# Reading an antibody interface on a Rho-binding antiterminator, substitution by substitution

The surface covered here is largely an acidic helix, with glutamate and aspartate side chains set among oily and aromatic ones. Neighbouring strands add threonines, phenylalanines, a histidine, lysines and another glutamate, and a loop next to the helix supplies an arginine. An antibody that settles on this patch must therefore satisfy negative charge and cover greasy surface at once.

The target is the Rho-binding antiterminator from Shewanella, possibly a single domain of it. The binder is an antibody Fv, made of a heavy and a light variable domain. All structures and binding outcomes below were computed, not measured, and the predictions may be mistaken.

Target sequence: MKQSEEQNILACEYHDYIEIICLYRYNVTITLTDNRLIQGQFHTTGFTTHQQHKYEVIKGFDDNQHPIEVKLTEIVKIDVNNQNAQFSSVRFDL

Starting binder sequence: VH: QVQLVESGGGVVQPGRSLRLSCAASGFTFSDYFMHWVRQAPGKGLEWVAVMAARSRVKDYVDSVKGRFTISRDNSKNTLYLQMNRLRAEDTAVYYCARLSFFSTVVGGTIEFGGLDVWGQGTTVTVSS VL: DIQMTQSPSSLSASVGDRVTITCRASQGISNDLGWYQQKPGKAPKRLIYAASNLESGVPSRFSGSGSGTEFTLTISSVQPEDFVTYYCLQGRNLPWTFGGGTKVEIK

Co-folded model of the target and the binder:
Amino acid sequence: MKQSEEQNILACEYHDYIEIICLYRYNVTITLTDNRLIQGQFHTTGFTTHQQHKYEVIKGFDDNQHPIEVKLTEIVKIDVNNQNAQFSSVRFDL
Amino acid sequence: QVQLVESGGGVVQPGRSLRLSCAASGFTFSDYFMHWVRQAPGKGLEWVAVMAARSRVKDYVDSVKGRFTISRDNSKNTLYLQMNRLRAEDTAVYYCARLSFFSTVVGGTIEFGGLDVWGQGTTVTVSS
Amino acid sequence: DIQMTQSPSSLSASVGDRVTITCRASQGISNDLGWYQQKPGKAPKRLIYAASNLESGVPSRFSGSGSGTEFTLTISSVQPEDFVTYYCLQGRNLPWTFGGGTKVEIK
């Protein structure tokens, strides 16, 4: 199984999962590349600009109701805490 | 300057099809989830469908599932609603609307979701 | 599906009256509720988002309150242009659902 084909397939499914959690407003736990955990509910996707570079993000609130943005490139795993969700967990190993 | 303009409405017989368009301007269309909402004559508002910003993720109210298809072309800043097998109860003004959510990481204003920009609507009449 | 029960369906008021419109959700929706105004022949316009936040450019006589299952739109002193129809919208769960609407009529 080729590495590039798995990465491309995972990227497509990963993007779908991201917009599913936003569309259905799932309560999620996101594991970041630096091993931090973010718990919250994300409502939409978007972009943020830093030093003239455009980064795709998800936007929402953490469990303390603070607004947050998470860069998609920093996500390792998303665990969905809701019952009856379309998926329970997705991991993007890059 | 932010604007949504619907088109494609008309009078059609039951069982026929129509395709609605919603042209967006004044904002980065590909950043936003988009919705269709309809209103039958003399009635209230009914949510119809949502389309995610950059994926094929979409959902519908039960009464239109299997008959209506929401889609978008981000290169043309346009949202679509393909309406097949139209019924008399589909008679309504159809609005497109933009999902708004805004937050900043530097203590800025929090704007929780909802439909902040609406088009003026396009009328669909299904009548024999 | 989350049902939104909006009451009253209509009311009569005189200019200067305090008007109160209520929406009740069939299950908890946190603060995922908006209030919309619709003038005859026009598209809806958002007045309130996140239950209590006033949209920019909306007069301060409009206010929203509530969380969970019960929500209120208040017009502290109704003006001639306010005699139109109002809707709540829950955005917690798909399908999104509107209340049935409240027509505010001049007495």

Residues are numbered sequentially along each chain, not by an antibody numbering scheme. In the starting model, the heavy chain did most of the work. In CDR-H2, heavy R54 formed a salt bridge with target E56, and heavy R56 formed one with target D16. Heavy F33 in CDR-H1 lay against target E19 and L23, while heavy F101, I110 and F112 in CDR-H3 covered target T44, F61, P67 and H43. From the light chain, D32 paired with target R25, and L94 rested on target L23 and Y24.

Each step below altered the best design so far, called the baseline.

## Step 1: heavy A52R / heavy R56A / light G91W

This step combined two CDR-H2 substitutions, heavy A52R and R56A, with light G91W in CDR-L3. The combination is predicted to be deleterious, so the starting design remained the baseline. There, heavy A52 sat against target E19, heavy R56 formed its salt bridge with target D16, and the backbone of light G91 hydrogen-bonded to target R25. The variant could not be placed reliably, so its new contacts are unknown. Losing the positive charge opposite D16 may have contributed, but the three effects cannot be separated.

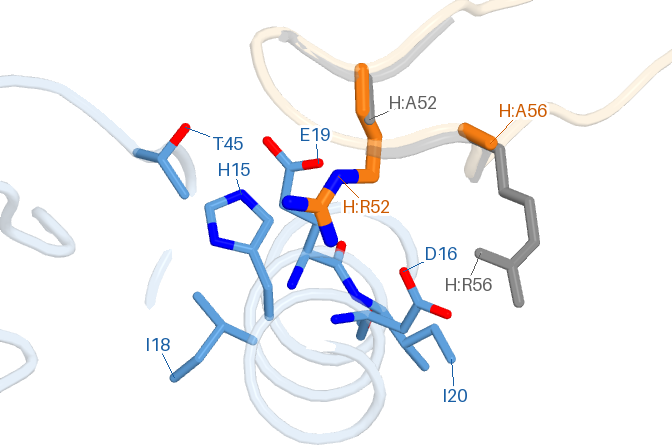
Heavy A52R and R56A laid onto the earlier design's pose, near target D16 and E19; in the close-ups the old side chain is gray, the new one orange and the target's residues blue. Here and below, any dashes link polar atoms that lie close in one sampled model; the text counts only contacts that most of the models share.

## Step 2: heavy G107S / light S30I / light R92Q

This step joined heavy G107S in CDR-H3 to light S30I in CDR-L1 and light R92Q in CDR-L3. The modelled interface improved, and the triple variant became the baseline. Light R92 had made only slight contact with target R25 and Q41; Q92 formed a hydrogen bond to Q41. Light I30 grazed target Q65, where S30 had made no lasting contact, and heavy 107 touched nothing consistently before or after. Heavy I110 lost its contact with target F61. The new polar pairing at Q41 may have helped, but the step does not isolate it.

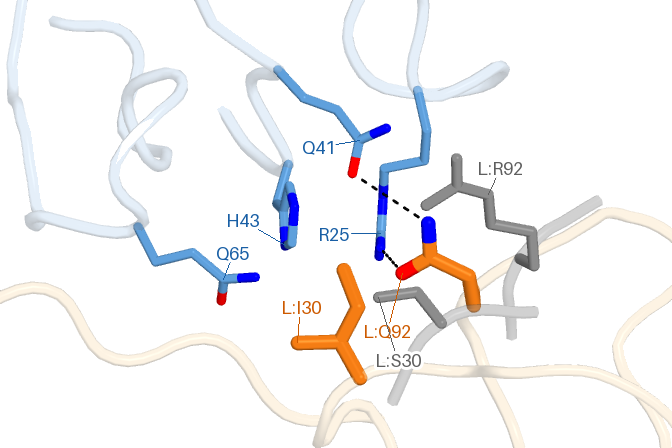
Light R92Q and S30I, with target R25, Q41, H43 and Q65.

## Step 3: heavy A52L / heavy S107F

Here heavy A52L in CDR-H2 was paired with heavy S107F in CDR-H3. By the model, the pair is much less likely to bind, and the baseline was kept. Heavy A52 had rested on target E19, whereas S107 had no steady partner on the target. No dependable pose emerged for the variant, so what L52 and F107 would touch is unknown. Leucine's extra bulk may have been unwelcome where a small alanine lay close to E19, though F107 could also have contributed.

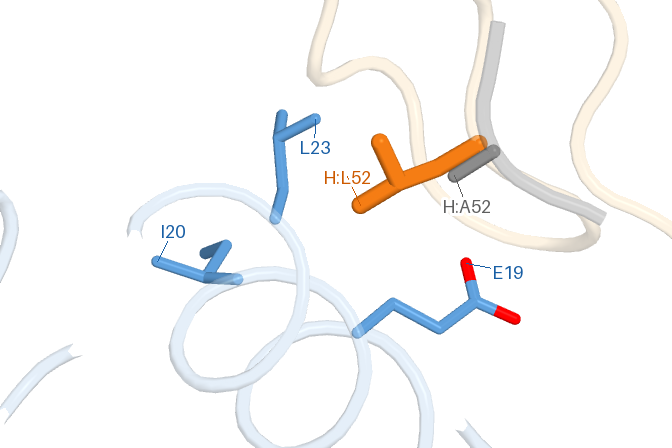
Heavy A52L, with target E19, I20 and L23.

## Step 4: heavy I110L

The only substitution was heavy I110L, in CDR-H3. It is predicted to be neutral, and the baseline was left as it was. Heavy I110 had lain against target P67 and I68; L110 turned up against target F61 instead. Elsewhere, the backbone of heavy F102 lost a hydrogen bond to target K59. Isoleucine and leucine are similar in size and equally nonpolar, which may be why either could serve on this greasy part of the target.

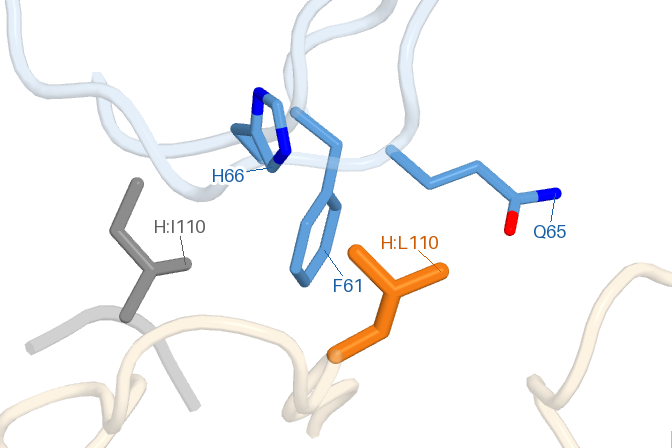
Heavy I110L, with the old binder laid onto the new pose, near target F61, Q65 and H66.

## Step 5: heavy F102H / heavy F112L

Two CDR-H3 substitutions, heavy F102H and F112L, were made together. The double variant was superior by the score and was carried forward as the baseline. Heavy F112 had covered target H43 and F61; L112 kept both and also reached K59 and G60. Heavy F102 had offered a backbone hydrogen bond to target K59, but H102 merely brushed that residue. Heavy F33 also gained contact with target C22, and heavy V57 with target E19. The broader nonpolar contact of L112 is a plausible source of the gain, but the pair was not split here.

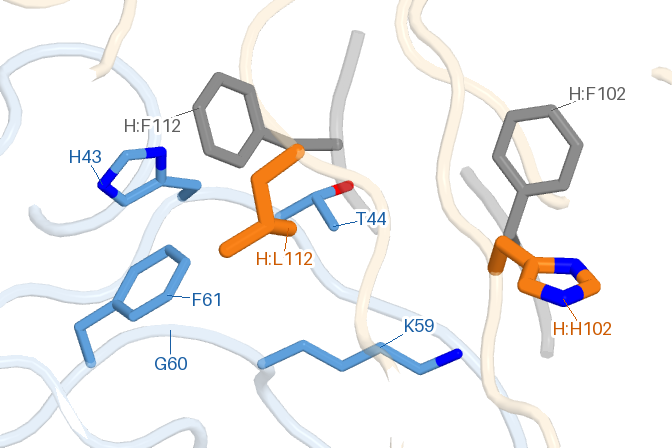
Heavy F112L and F102H, with target H43, T44, K59, G60 and F61.

## Step 6: heavy S55Y

This step replaced one CDR-H2 residue, with heavy S55Y. It is predicted to be strongly beneficial, and the variant became the baseline. Heavy S55 had touched target D16 and had hydrogen-bonded to target E19 through both its side chain and its backbone. Y55 kept no steady contact of its own. Around it, heavy R54 gained a hydrogen bond to target H15 and contact with E19 but left F47; heavy I110 regained F61, and heavy F33 lost E19. The tyrosine's own contacts do not explain the gain. An indirect effect through R54 is possible, but unproven.

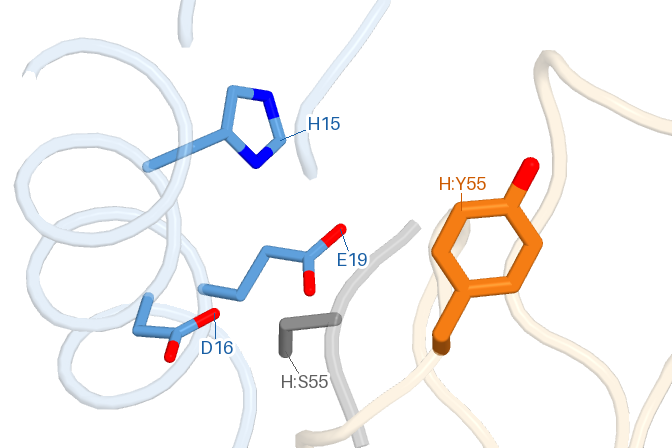
Heavy S55Y, with target H15, D16 and E19.

## Step 7: heavy H102F

Heavy H102F restored phenylalanine at this CDR-H3 position. The model saw essentially no change, and the baseline stood. Neither H102 nor F102 held a steady contact with the target, which fits the flat result. It also suggests that the histidine was not essential to the gain made together with heavy F112L, although heavy S55Y had since altered the surroundings.

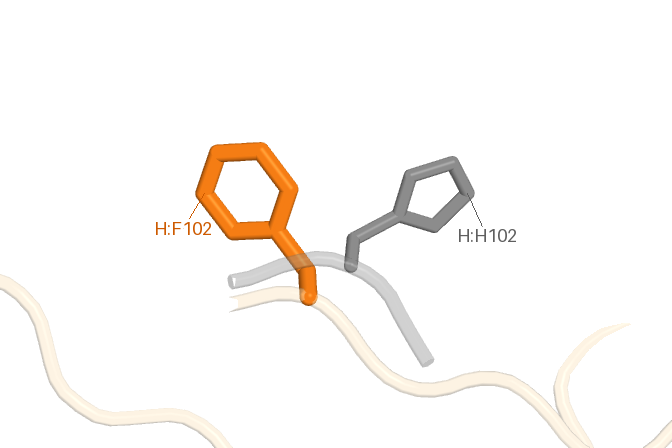
Heavy H102F, with no target residue close enough to be drawn.

## Step 8: heavy K58W

The substitution was heavy K58W, in CDR-H2. The modelled interface deteriorated, so the baseline was retained. Both K58 and W58 only skimmed target L23 and Y24, and heavy F33 even gained contact with target E19. The contacts therefore do not explain the loss. One possibility is that lysine's positive charge was useful near this acidic helix, which an uncharged tryptophan could not match.

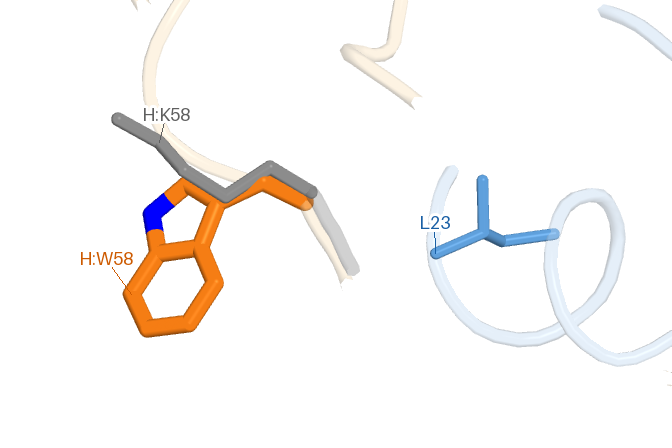
Heavy K58W, with target L23.

## Step 9: heavy R54N

Heavy R54N changed a single CDR-H2 side chain. It is predicted to be strongly deleterious, and the baseline did not move. Heavy R54 had bridged two parts of the target: it hydrogen-bonded to H15, lay along H15 and E19, and formed a salt bridge with E56. N54 hydrogen-bonded to target D16 and E19 and kept the backbone hydrogen bond to E19, but lost H15 and E56. Heavy V57 also left target L23, while heavy F33 gained E19. The likely reason is charge: asparagine has none with which to pair with E56.

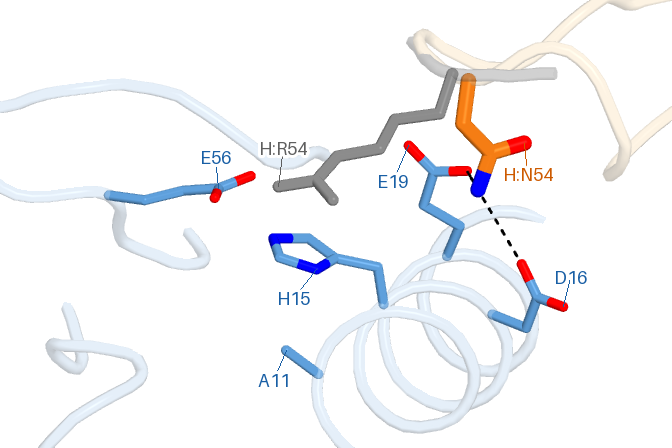
Heavy R54N, with target A11, H15, D16, E19 and E56.

## Step 10: heavy F33I / heavy F101N

This step combined heavy F33I in CDR-H1 with heavy F101N in CDR-H3. The pair scored as far inferior, leaving the baseline in place. Heavy F33 had spread over target C22, L23, T44 and T45; I33 kept only L23. Heavy F101 had covered target T44 and K59, but N101 made just a glancing contact with T44. Heavy R54 exchanged its hydrogen bond to H15 for one to T45 and reached F47, and heavy Y55 hydrogen-bonded to H15. Heavy D31 lost F47, and the backbone of heavy A53 lost E19. Shrinking two aromatic surfaces at once probably cost more than these new contacts returned, though the shares are unknown.

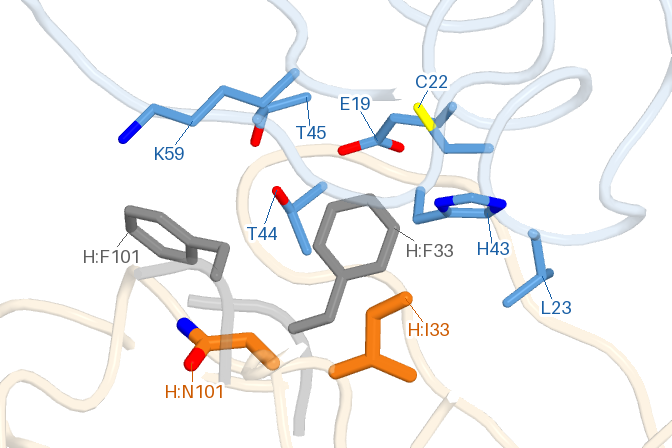
Heavy F33I and F101N, with target L23, T44, T45 and K59 among the residues drawn.

## Step 11: heavy F33N / heavy R54H

Heavy F33N in CDR-H1 and heavy R54H in CDR-H2 were introduced together. By the model, this variant is far less likely to bind, and the baseline was unchanged. The positions replaced were the aromatic cover over target C22, L23, T44 and T45 and the arginine that engaged target H15, E19 and E56. The variant had no pose firm enough to show what N33 or H54 might touch. Putting a small polar side chain on a largely nonpolar site is a likely part of the problem, but the step cannot divide the blame.

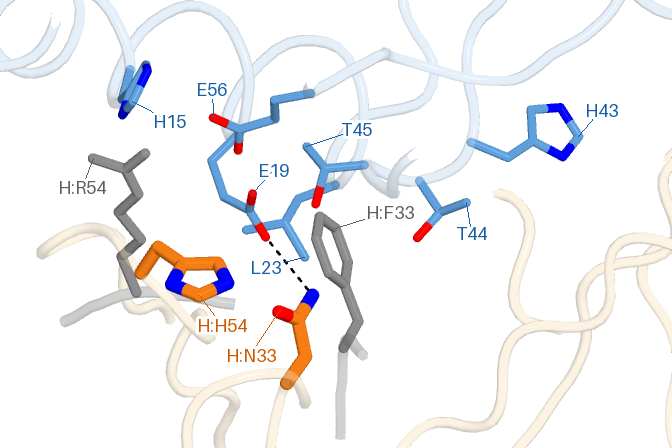
Heavy R54H and F33N, with target H15, E19, L23, T44 and E56 among the residues drawn.

## Step 12: heavy D31Y / light I30S

This step paired heavy D31Y in CDR-H1 with light I30S in CDR-L1. The prediction was neutral overall, and the baseline was not replaced. Heavy D31 had rested on target F47; Y31 did the same and added a hydrogen bond to target K54. Light 30 just grazed target Q65, whether as isoleucine or serine. The extra hydrogen bond brought no visible net gain, and small opposing effects could be hidden in the pair.

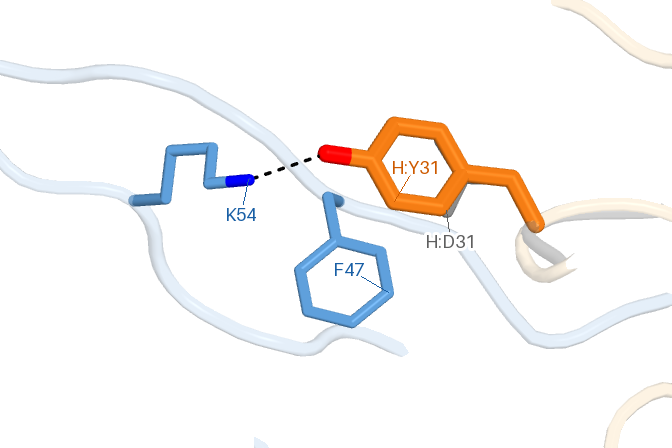
Heavy D31Y, with target F47 and K54.

## Step 13: light N31G / light L94P

Two light-chain substitutions were made, N31G in CDR-L1 and L94P in CDR-L3. Together they are predicted to be deleterious, so the baseline held. Light N31 had no steady target contact, and G31 only skimmed target F61. Light L94 had lain against target L23 and Y24, and P94 still did. Heavy F33 gained contact with target E19. Nothing in these contacts accounts for the loss.

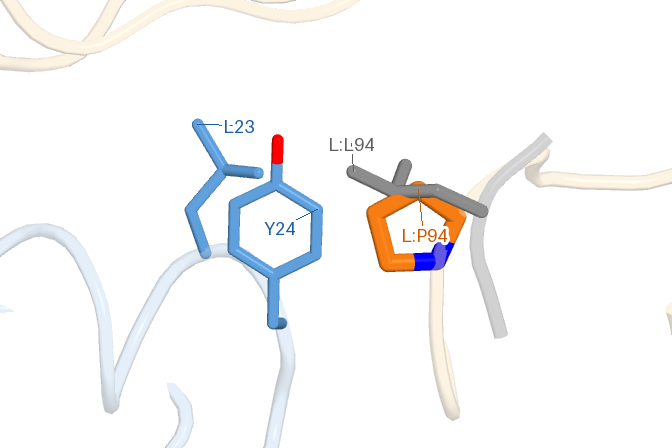
Light L94P, with target L23 and Y24.

## Step 14: light N31G

Light N31G was made alone, in CDR-L1. It came out as neutral by the score, and the baseline remained. G31 again made only a slight contact with target F61, and heavy F33 again gained target E19. Since this substitution had little effect by itself, the loss seen when it was combined with light L94P points to the proline, even though P94 touched the same target residues as leucine.

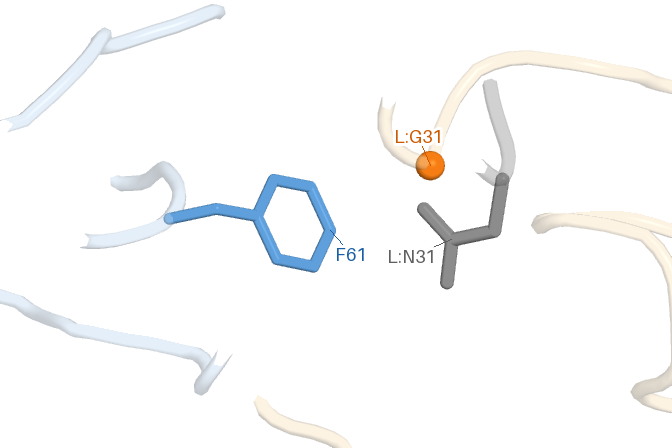
Light N31G, with the old binder laid onto the new pose, near target F61.

## Step 15: heavy A52D

Heavy A52D was a single CDR-H2 substitution. The modelled interface became much worse, and the baseline was kept. Heavy A52 had sat directly against target E19. The position of D52 could not be predicted with confidence, so no replacement contact can be described. A negative aspartate beside a negative glutamate would be expected to repel it, which is the simplest explanation.

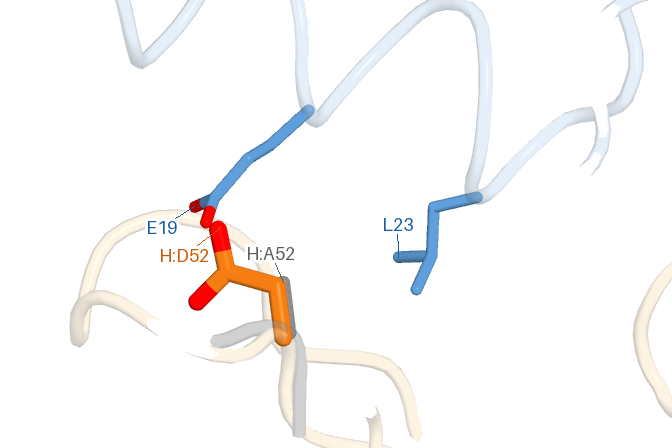
Heavy A52D laid onto the earlier design's pose, near target E19 and L23.

## Step 16: heavy D31P / heavy F33L / heavy L112V

Three heavy-chain substitutions were combined: D31P and F33L in CDR-H1, and L112V in CDR-H3. The set is predicted to be severely deleterious, and the baseline stayed. D31 had rested on target F47, F33 on C22, L23, T44 and T45, and L112 on H43. The model offered no trustworthy arrangement for the replacements. Loss of the aromatic ring at 33 may have mattered, but the effect cannot be assigned to any one change.

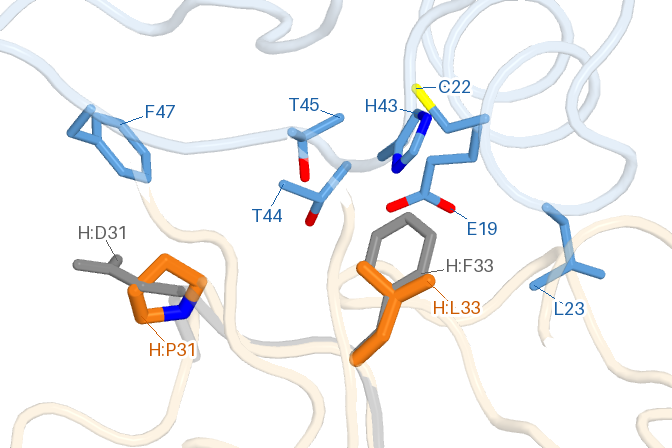
Heavy F33L and D31P laid onto the earlier design's pose, with target L23, T44, T45 and F47 among the residues drawn.

## Step 17: light Q92R

Light Q92R restored arginine at this CDR-L3 position. The effect is predicted to be neutral, and the baseline was not displaced. Both Q92 and R92 hydrogen-bonded to target Q41, so either polar side chain could fill this role. The glutamine is therefore not clearly the source of the earlier gain it shared with heavy G107S and light S30I.

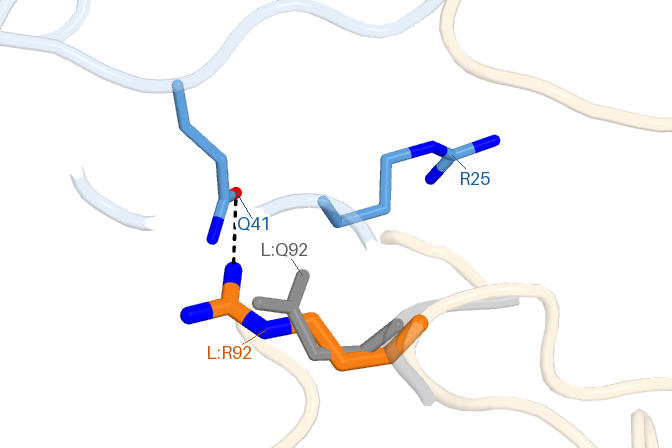
Light Q92R, with target R25 and Q41.

## The overall best design

The best design was the baseline set by heavy S55Y. It differs from the start by heavy S55Y, F102H, G107S and F112L and light S30I and R92Q. It is predicted to be far superior to the start, with a confidently modelled interface.

Best binder sequence: VH: QVQLVESGGGVVQPGRSLRLSCAASGFTFSDYFMHWVRQAPGKGLEWVAVMAARYRVKDYVDSVKGRFTISRDNSKNTLYLQMNRLRAEDTAVYYCARLSFHSTVVSGTIELGGLDVWGQGTTVTVSS VL: DIQMTQSPSSLSASVGDRVTITCRASQGIINDLGWYQQKPGKAPKRLIYAASNLESGVPSRFSGSGSGTEFTLTISSVQPEDFVTYYCLQGQNLPWTFGGGTKVEIK

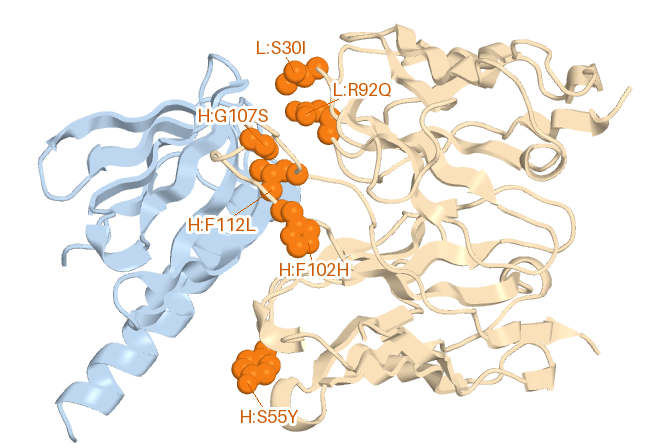
The whole final complex, with the target pale blue, the binder pale orange and the side chains that differ from the start as orange spheres.

## What this target wants from a binder

The predictions favor a positive CDR-H2 against the acidic helix. Heavy R54 has the clearest case: asparagine alone was strongly unfavorable, and histidine failed alongside heavy F33N. Heavy R56 pairs with target D16 and is worth keeping, although it was tested only within a losing trio. Lysine at heavy 58 was preferred to tryptophan.

Beside these charges, heavy 52 should stay small. Aspartate alone was strongly unfavorable there, and arginine and leucine each appeared in losing combinations. Tyrosine at heavy 55 brought a large predicted gain, for reasons its own contacts do not reveal.

The oily surface calls for nonpolar cover. Phenylalanine at heavy 33 looks important over target C22, L23, T44 and T45; isoleucine, asparagine and leucine all accompanied large losses, though never alone. Heavy F101 is a sensible residue to keep, with similar doubt. Heavy 110 accepted isoleucine or leucine, and leucine at 112 arrived with a gain shared with heavy F102H.

On the light chain, leucine at 94 is favored over proline, while position 92 can be glutamine or arginine and position 31 tolerates glycine. Light D32, paired with target R25, was never tested.

Above all, the predictions advise against adding negative charge beside target E19, removing the arginine that reaches E56, or trimming the aromatic cover over the helix and strands.